# Side-chain preferences of a minibinder against a deazaflavin-dependent oxidoreductase

The target is a deazaflavin-dependent oxidoreductase of the nitroreductase family, from the Terrabacteria group. The site combines a largely hydrophobic N-terminal helix, several strand residues and the loops and helices around them. The binder has 64 residues and two helices.

Target sequence: MFKLILKVMIPTTVFLYRLTGGVIGGRVQTLPVLLLTTTGRTSGKPRTVPVAYLRDGSTYVIIASYAGLPRHPAWFLNLESHPEATIQVKKRQMQVKAETANPEKKRELWARLMEVAPGYADYQKRTSRDIPIVILHPIDERGEKRSA

Starting binder sequence: SEDELEEKILKEAMKIATKKVKKAVKRAIKRLNEEGVYNPGLRAIAIGTAIYDVMFNVFFPFIQ

A model of the two together, with the target as the first chain:
């Protein structure tokens, strides 16, 4: 039952998000949602999932909470293997490079998370897993590399 | 164990979703009746939308 729910919910949400520019599926409670496309670490194929995020300057911050389950979400493992990814924020698509926050940066970002989404503390209480915070750095709009 | 904890968390999420879906469906049907919407297709869309909204909010933590 549970796997079937996710099998249906993820593609449905991605479709509705893209169709509506994020009017549907673009927010969960207090946080906005982006679509994250990672490279599957086993398959090599693109994998798209909706993820709640915070802004930190020019970066997008996402939390590998996975409901406080003892395993990391697949998208985090994919980013560890291949840190270049694509995000869609509403109607805008961009390429990003992922960086897992070090402990000092994680403490800072977690404190900000508690201000807007204190329910994430419950996820950390459920598990001994150190819940990663991932910083997504846009790379296309920085003009760093160009192919003409 | 980790498997027992995971199962417990998933079972609780299913319980919450069931309760919220039942309420959301009842509210959608009540609203449809009050507005005089009797077309089966429109009723199915409204009820399906209400169910989707609950499922999205309950299960989103398990997507990310």
């Amino acid at each position: 039952m549970f796997k079937l729910i996710l099998k249906v919910m993820i593609p449905t949400t991605v479709f509705l998000y893209r169709l509506t520019g994020g009017v549907i599926g673009g927010r969960v409670q207090t946080l906005p949602v982006l679509l994250l496309t990672t490279t599957g670490r086993t398959s090599g194929k693109p994998r798209t999932v909706p993820v709640a995020y915070l802004r930190d300057g020019s970066t997008y911050v996402i939390i590998a909470s996975y409901a406080g389950l003892p395993r990391h979400p697949a998208w985090f493992l994919n980013l560890e293997s291949h840190p270049e990814a694509t995000i869609q924020v509403k109607k805008r698509q961009m390429q990003v490079k992922a960086e897992t926050a070090n402990p000092e940066k994680k403490r800072e970002l977690w404190a900000r998370l508690m201000e807007v989404a204190p329910g994430y503390a419950d996820y950390q209480k459920r598990t001994s897993r150190d819940i990663p915070i991932v910083i997504l750095h846009p790379i296309d709009e920085r003009g760093e590399k160009r192919s003409a | 164990s980790e498997d027992e904890l995971e199962e417990k968390i998933l079972k609780e999420a299913m319980k919450i979703a069931t309760k919220k879906v039942k309420k959301a469906v009842k509210r959608a049907i009540k609203r449809l009746n009050e507005e005089g919407v009797y077309n089966p297709g429109l009723r199915a869309i409204a009820i399906g939308t209400a169910i989707y909204d609950v499922m999205f909010n309950v299960f989103f933590p398990f997507i990310q």

Every structure and binding effect described here is a computational prediction rather than a measurement. Each variant carries one or more swaps in the binder and is compared with the current lead, the best design so far, from which it is made.

## The hydrophobic face and the C-terminus

F60K against the starting design gives the start a large advantage in predicted binding. Binder F60 rests among target V28, V33, P50, V51 and A52, whereas the lysine variant cannot be placed reliably on the target. Burying a charge in this nonpolar patch is the likely cost.

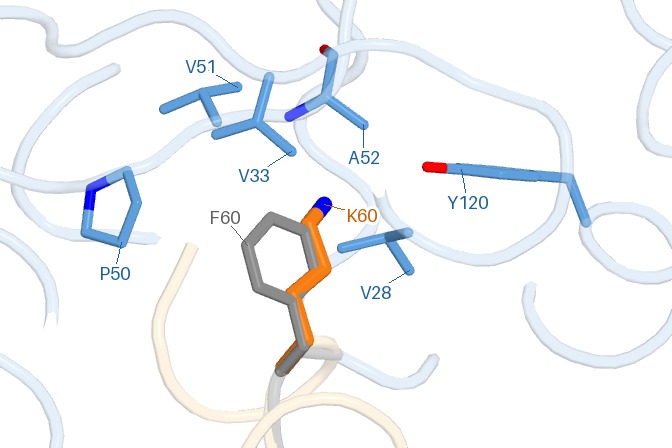
F60K beside target V28, V33, P50, V51 and A52, with the old side chain gray, the new one orange and target residues blue. Dashes in these pictures mark polar contacts in a single prediction; the text follows the consensus of the predictions, so the two can differ.

The M14R variant is expected to leave the binder about as able to bind. M14, on the first helix, lies against target I5, while arginine only grazes target F2. The position appears peripheral, and the swap is not kept.

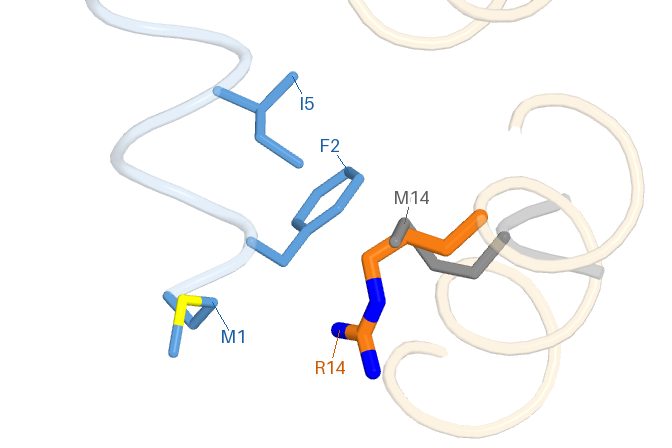
M14R beside target M1, F2 and I5.

Once F60V/Q64I is in the sequence, predicted affinity is far lower, and no dependable binding arrangement emerges. Valine offers less surface than the ring it replaces. Isoleucine cannot reproduce the side-chain hydrogen bonds from binder Q64 to target Y120 and the backbone of target A52. Either swap could be responsible.

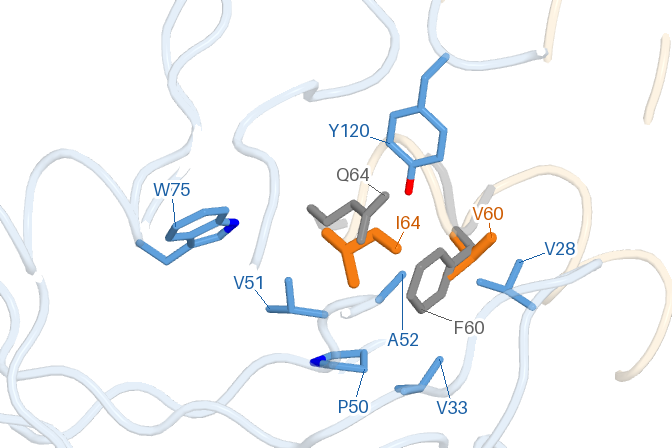
F60V/Q64I among target V28, P50, A52, W75 and Y120.

Between F59K and the starting design, modelled binding strongly favors the start. Binder F59 covers F2 and I5 on the target's N-terminal helix, and with lysine the binder's placement becomes uncertain. A charged group probably suits this oily surface poorly.

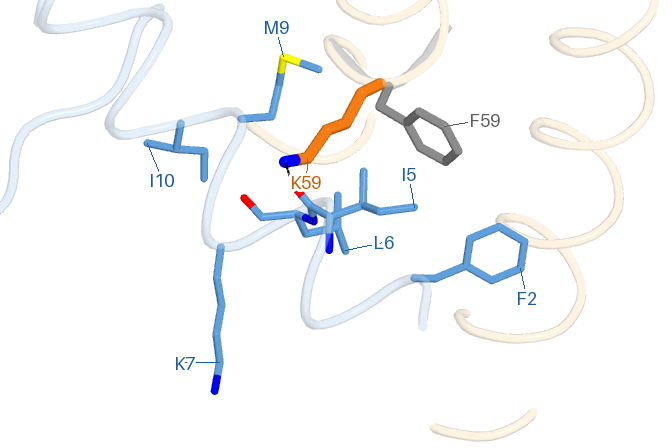
F59K beside target F2, I5, L6 and M9.

The Q64Y variant is predicted to leave the binder far less able to bind. It yields no trustworthy complex, so changing the terminal residue alone is enough to disrupt the model. Tyrosine can form hydrogen bonds, but its ring may be too bulky to meet target A52 and Y120 as glutamine does.

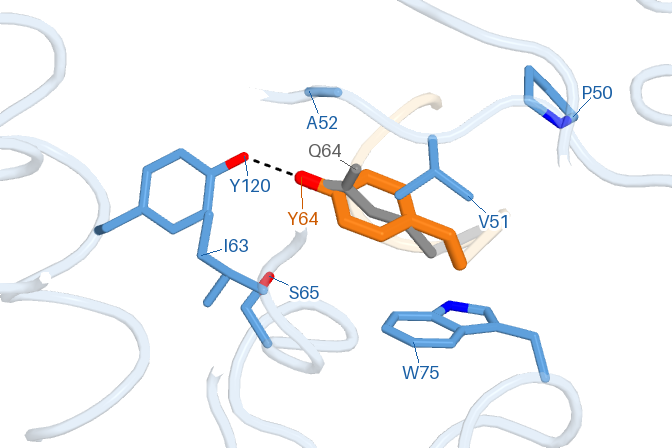
Q64Y among target V51, A52, W75 and Y120.

## The target's N-terminal helix and the loop at the rim

With Y52H in the sequence, predicted affinity is higher. Binder Y52 touches target M9, T12 and L16 and hydrogen-bonds to T13. Histidine keeps that bond and the L16 contact while also settling against T13, which suggests that the smaller polar ring fits this helix better. Nearby, binder F56 gains target P50 and binder I63 gains target V49, although some contacts with target F2 and I5 lapse. This variant becomes the current lead.

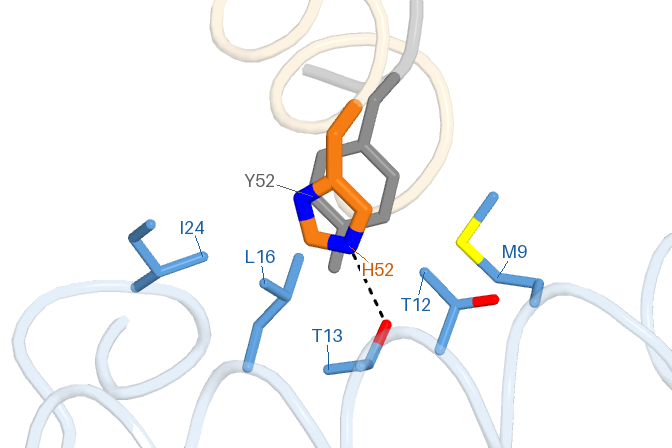
Y52H beside target M9, T12, T13 and L16.

E2D against the current lead is a tie in predicted binding. Both acidic side chains touch target P70, and the loss of contact between binder L5 and target L69 has no evident cost. The lead keeps E2.

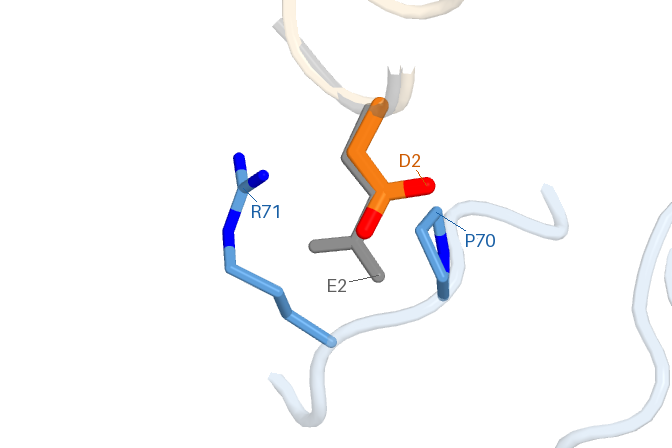
E2D beside target P70 and R71.

## The strand surface and its surroundings

The Q64M variant is expected to bind far more weakly. In the current lead, the binder's Q64 side chain hydrogen-bonds to target Y120 and to the backbones of target A52 and I63. Methionine retains a backbone bond with target Y66 but merely leans on Y120. Since the two side chains are similar in size, lost polarity is the likely explanation.

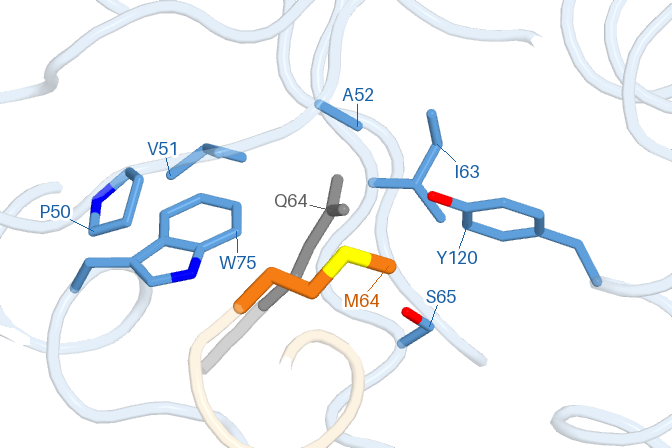
Q64M among target A52, I63, W75 and Y120.

Once E2S/F60H is introduced, computed affinity rises. Serine touches target P70 as glutamate did. Histidine keeps the ring's contacts with target V28 and A52, gives up V51 and adds a hydrogen bond to the backbone of target P50. Binder N57 also bonds to the backbone of target Q29, and binder F56 and F59 reach target M9. A ring that both packs and bonds is a plausible source of the gain, though neither swap is tested alone. Both join Y52H in the current lead.

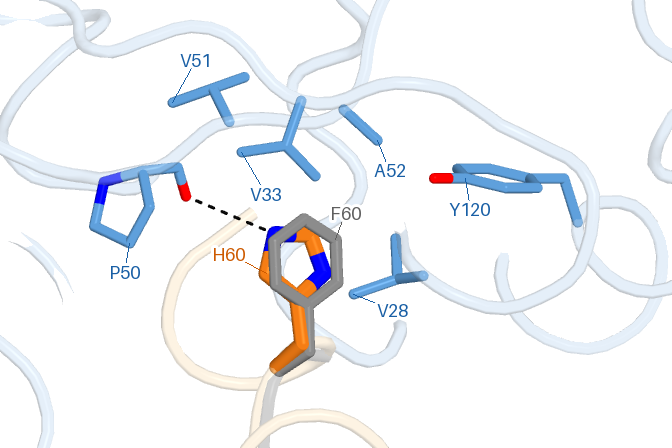
F60H among target V28, P50, V51 and A52.

K11L/T49I and the current lead are level in modelled binding. Leucine loses the contact that binder K11 makes with target F2, while isoleucine meets target I24 just as threonine does. Extra hydrophobicity at these edges seems to offer little, and neither swap is retained.

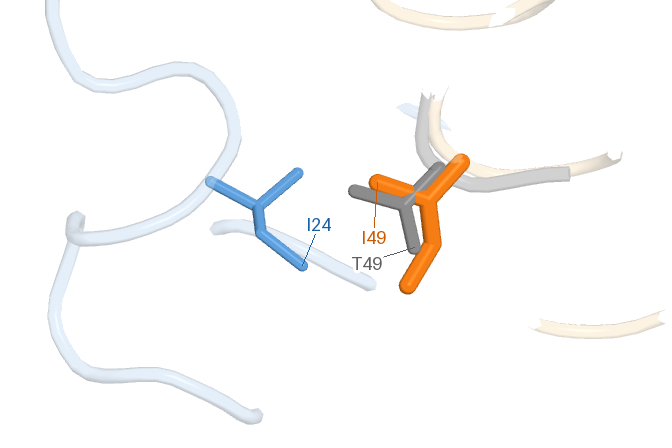
T49I beside target I24.

The M14A/Q64D variant is predicted to bind about as well as the lead. Alanine keeps target F2 but loses I5. Aspartate preserves the hydrogen bond to the backbone of target A52, drops that to target I63 and adds bonds with target Y66 and Y120. Binder D3 also gains a salt bridge to target R71. A compact polar residue thus appears able to stand in for glutamine, at least in this pairing, but the lead is unchanged.

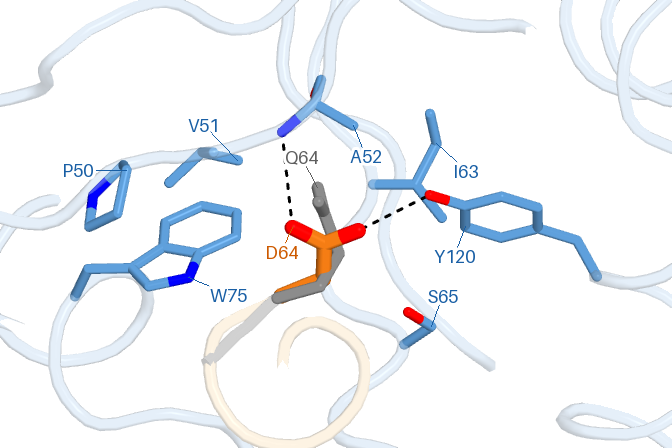
Q64D among target A52, I63, W75 and Y120.

With H60F/I63T in place, predicted affinity falls sharply. Phenylalanine recovers its broad nonpolar contacts but forfeits histidine's bond to target P50. Threonine bonds to that backbone instead and still touches target I10 and P50, yet loses target V49. Since earlier leads accommodate F60, a small polar residue at binder position 63 may add to the penalty, although the two effects are not separated.

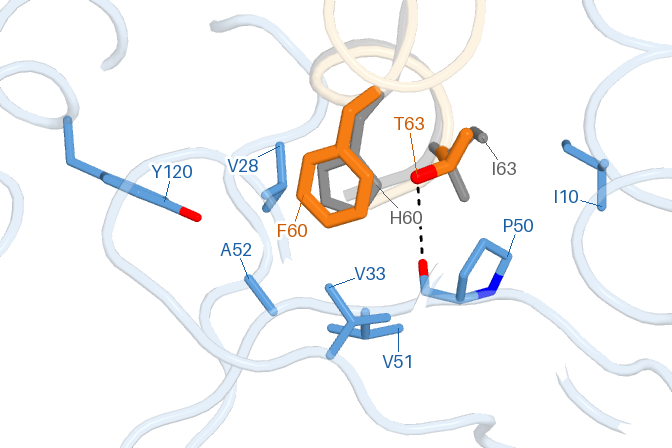
H60F/I63T among target I10, V28, V33, P50 and A52.

## Between the target's N-terminal helix and strands

H52M/F56W against the current lead gives the lead the advantage in predicted binding. Methionine loses the hydrogen bond to target T13 and only brushes L16. Tryptophan keeps most of phenylalanine's contacts, apart from target M9, and bonds to the backbone of target R27, while binder N57 loses its bond to target Q29. The lost bonds may outweigh the new one, but neither swap can be singled out.

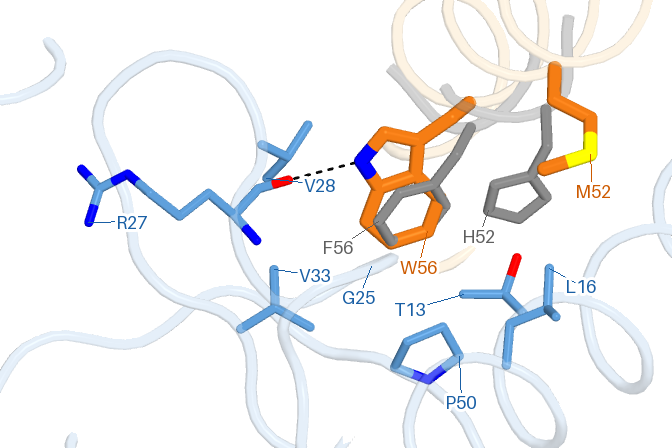
H52M/F56W beside target T13, L16, R27 and V28.

The K11R variant is expected to leave binding essentially as it is. Arginine preserves both the positive charge and the contact with target F2, consistent with a conservative exchange. The lead keeps lysine.

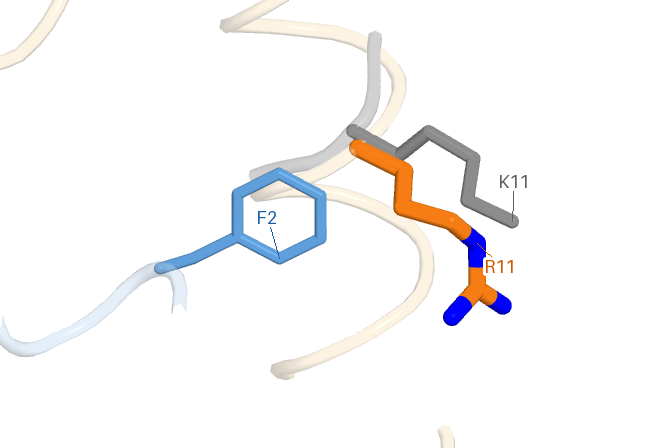
K11R beside target F2.

Once F56L is in the sequence, modelled affinity is about the same. Leucine holds target T13, G25 and V28 but no longer reaches M9, V33 or P50. Hydrophobic cover of that smaller patch apparently suffices, though the swap is not carried forward.

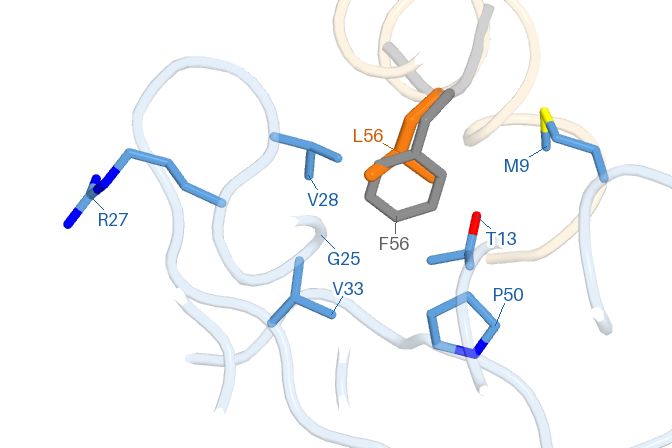
F56L among target M9, T13, G25, V28 and P50.

Comparing K11M/Q64I with the current lead, predicted binding heavily favors the lead. Methionine touches target F2 as lysine does. Isoleucine rests on target V51 and A52 with none of glutamine's hydrogen bonds. The tolerance of binder position 11 in other variants, together with the Q64M result, points to the terminal swap as the probable cause.

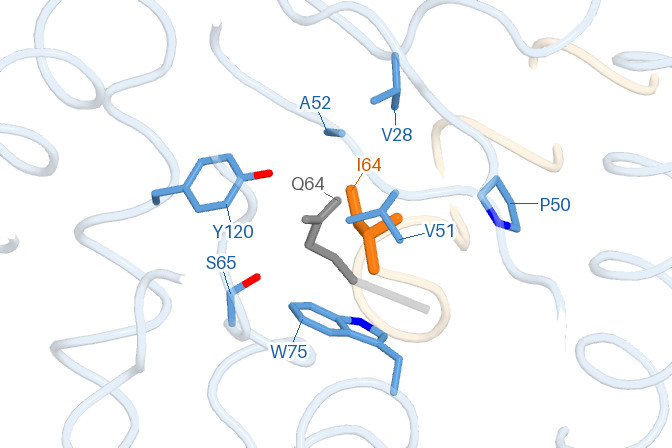
Q64I among target V51, A52, W75 and Y120.

The L10I/I63F variant is predicted to leave the binder just as able to bind. Binder position 10 stays against target F2. Phenylalanine at binder position 63 keeps target I10 and P50 and trades V49 for L6 and M9, while binder F56 loses target M9 and V28. These gains and losses may cancel, and neither swap is adopted.

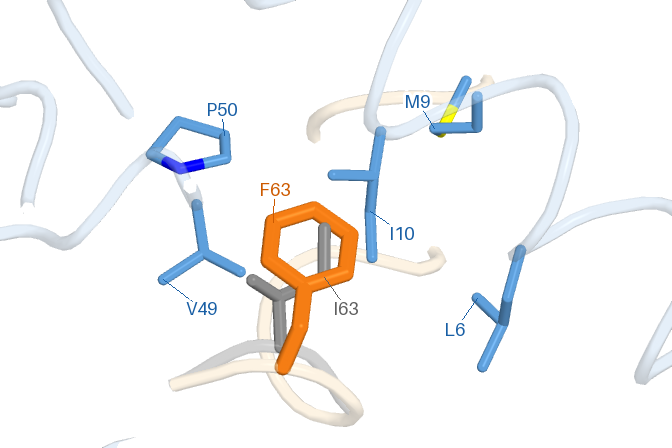
I63F among target L6, M9, I10, V49 and P50.

## The target loop from A67 to R71

With E6D in the sequence, computed affinity is lower. Binder E6 forms a salt bridge with target R71 and lies along target L69. Aspartate keeps only the salt bridge, and binder I9 also parts from target R126. Charge alone seems insufficient here, with glutamate's extra methylene probably supplying useful reach and packing.

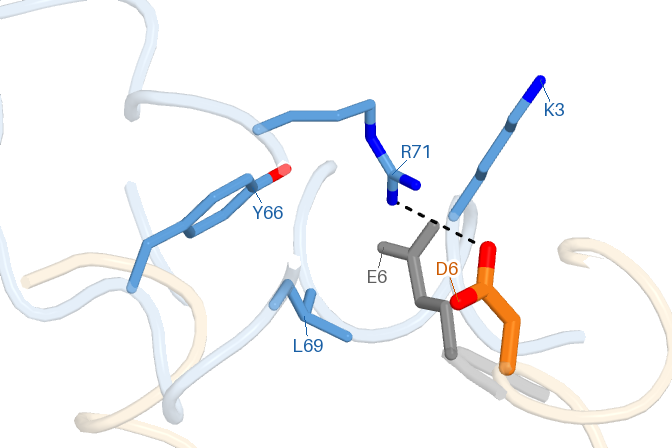
E6D beside target K3, Y66, L69 and R71.

F56L/P61L against the current lead leaves the lead far ahead in predicted binding. Binder L56 makes the same contacts as in the neutral single swap, which implicates P61L, alone or in combination. Yet leucine, like proline, touches target A67 and Y123 and keeps the backbone bond with A67, so the contacts do not explain the loss. Proline may help hold the binder's C-terminal end in shape.

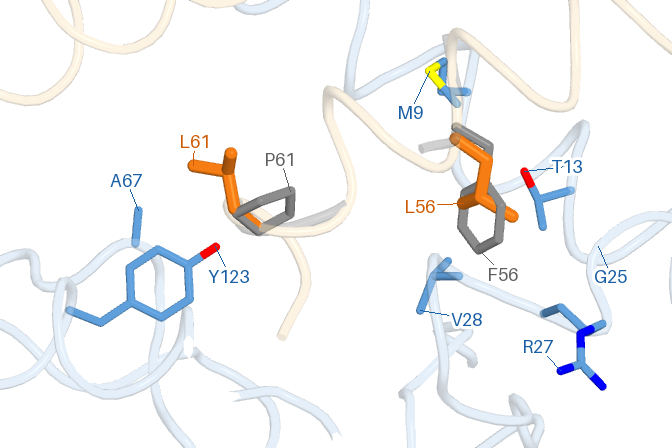
F56L/P61L beside target T13, G25, V28, A67 and Y123.

## The interface as a whole

The best design carries E2S/Y52H/F60H. It is predicted to bind far better than the start, and its interface is modelled with confidence.

Final binder sequence: SSDELEEKILKEAMKIATKKVKKAVKRAIKRLNEEGVYNPGLRAIAIGTAIHDVMFNVFHPFIQ

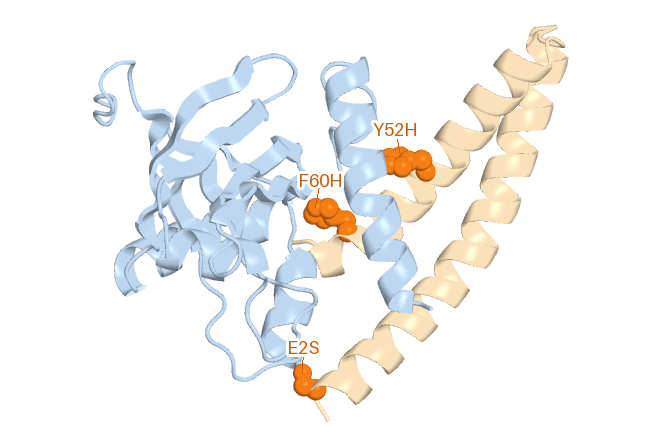
The final complex, with the target pale blue, the binder pale orange and the side chains changed by E2S/Y52H/F60H as orange spheres.

The predictions favor an interface carried by the end of the binder's second helix and its terminal residue, where hydrophobic packing surrounds specific hydrogen bonds. Histidine is preferred at binder position 52, facing target T13, and probably at 60, facing the backbone of target P50. Position 64 calls for a compact hydrogen-bonding side chain, either glutamine or, in the one pairing examined, aspartate.

Around these polar groups, the models favor phenylalanine or leucine at binder position 56, phenylalanine at 59, proline at 61 and isoleucine or phenylalanine at 63. On the first helix, glutamate at 6 reaches both target L69 and R71. Binder positions 2, 10, 11, 14 and 49 appear more permissive.

The predictions argue most strongly against lysine at binder position 59 or 60, a nonpolar or bulky aromatic residue at 64, and leucine in place of P61. Shortening E6 carries a smaller predicted cost. Valine at 60, threonine at 63 and the H52M/F56W pair also warrant caution, although that evidence comes only from combined swaps.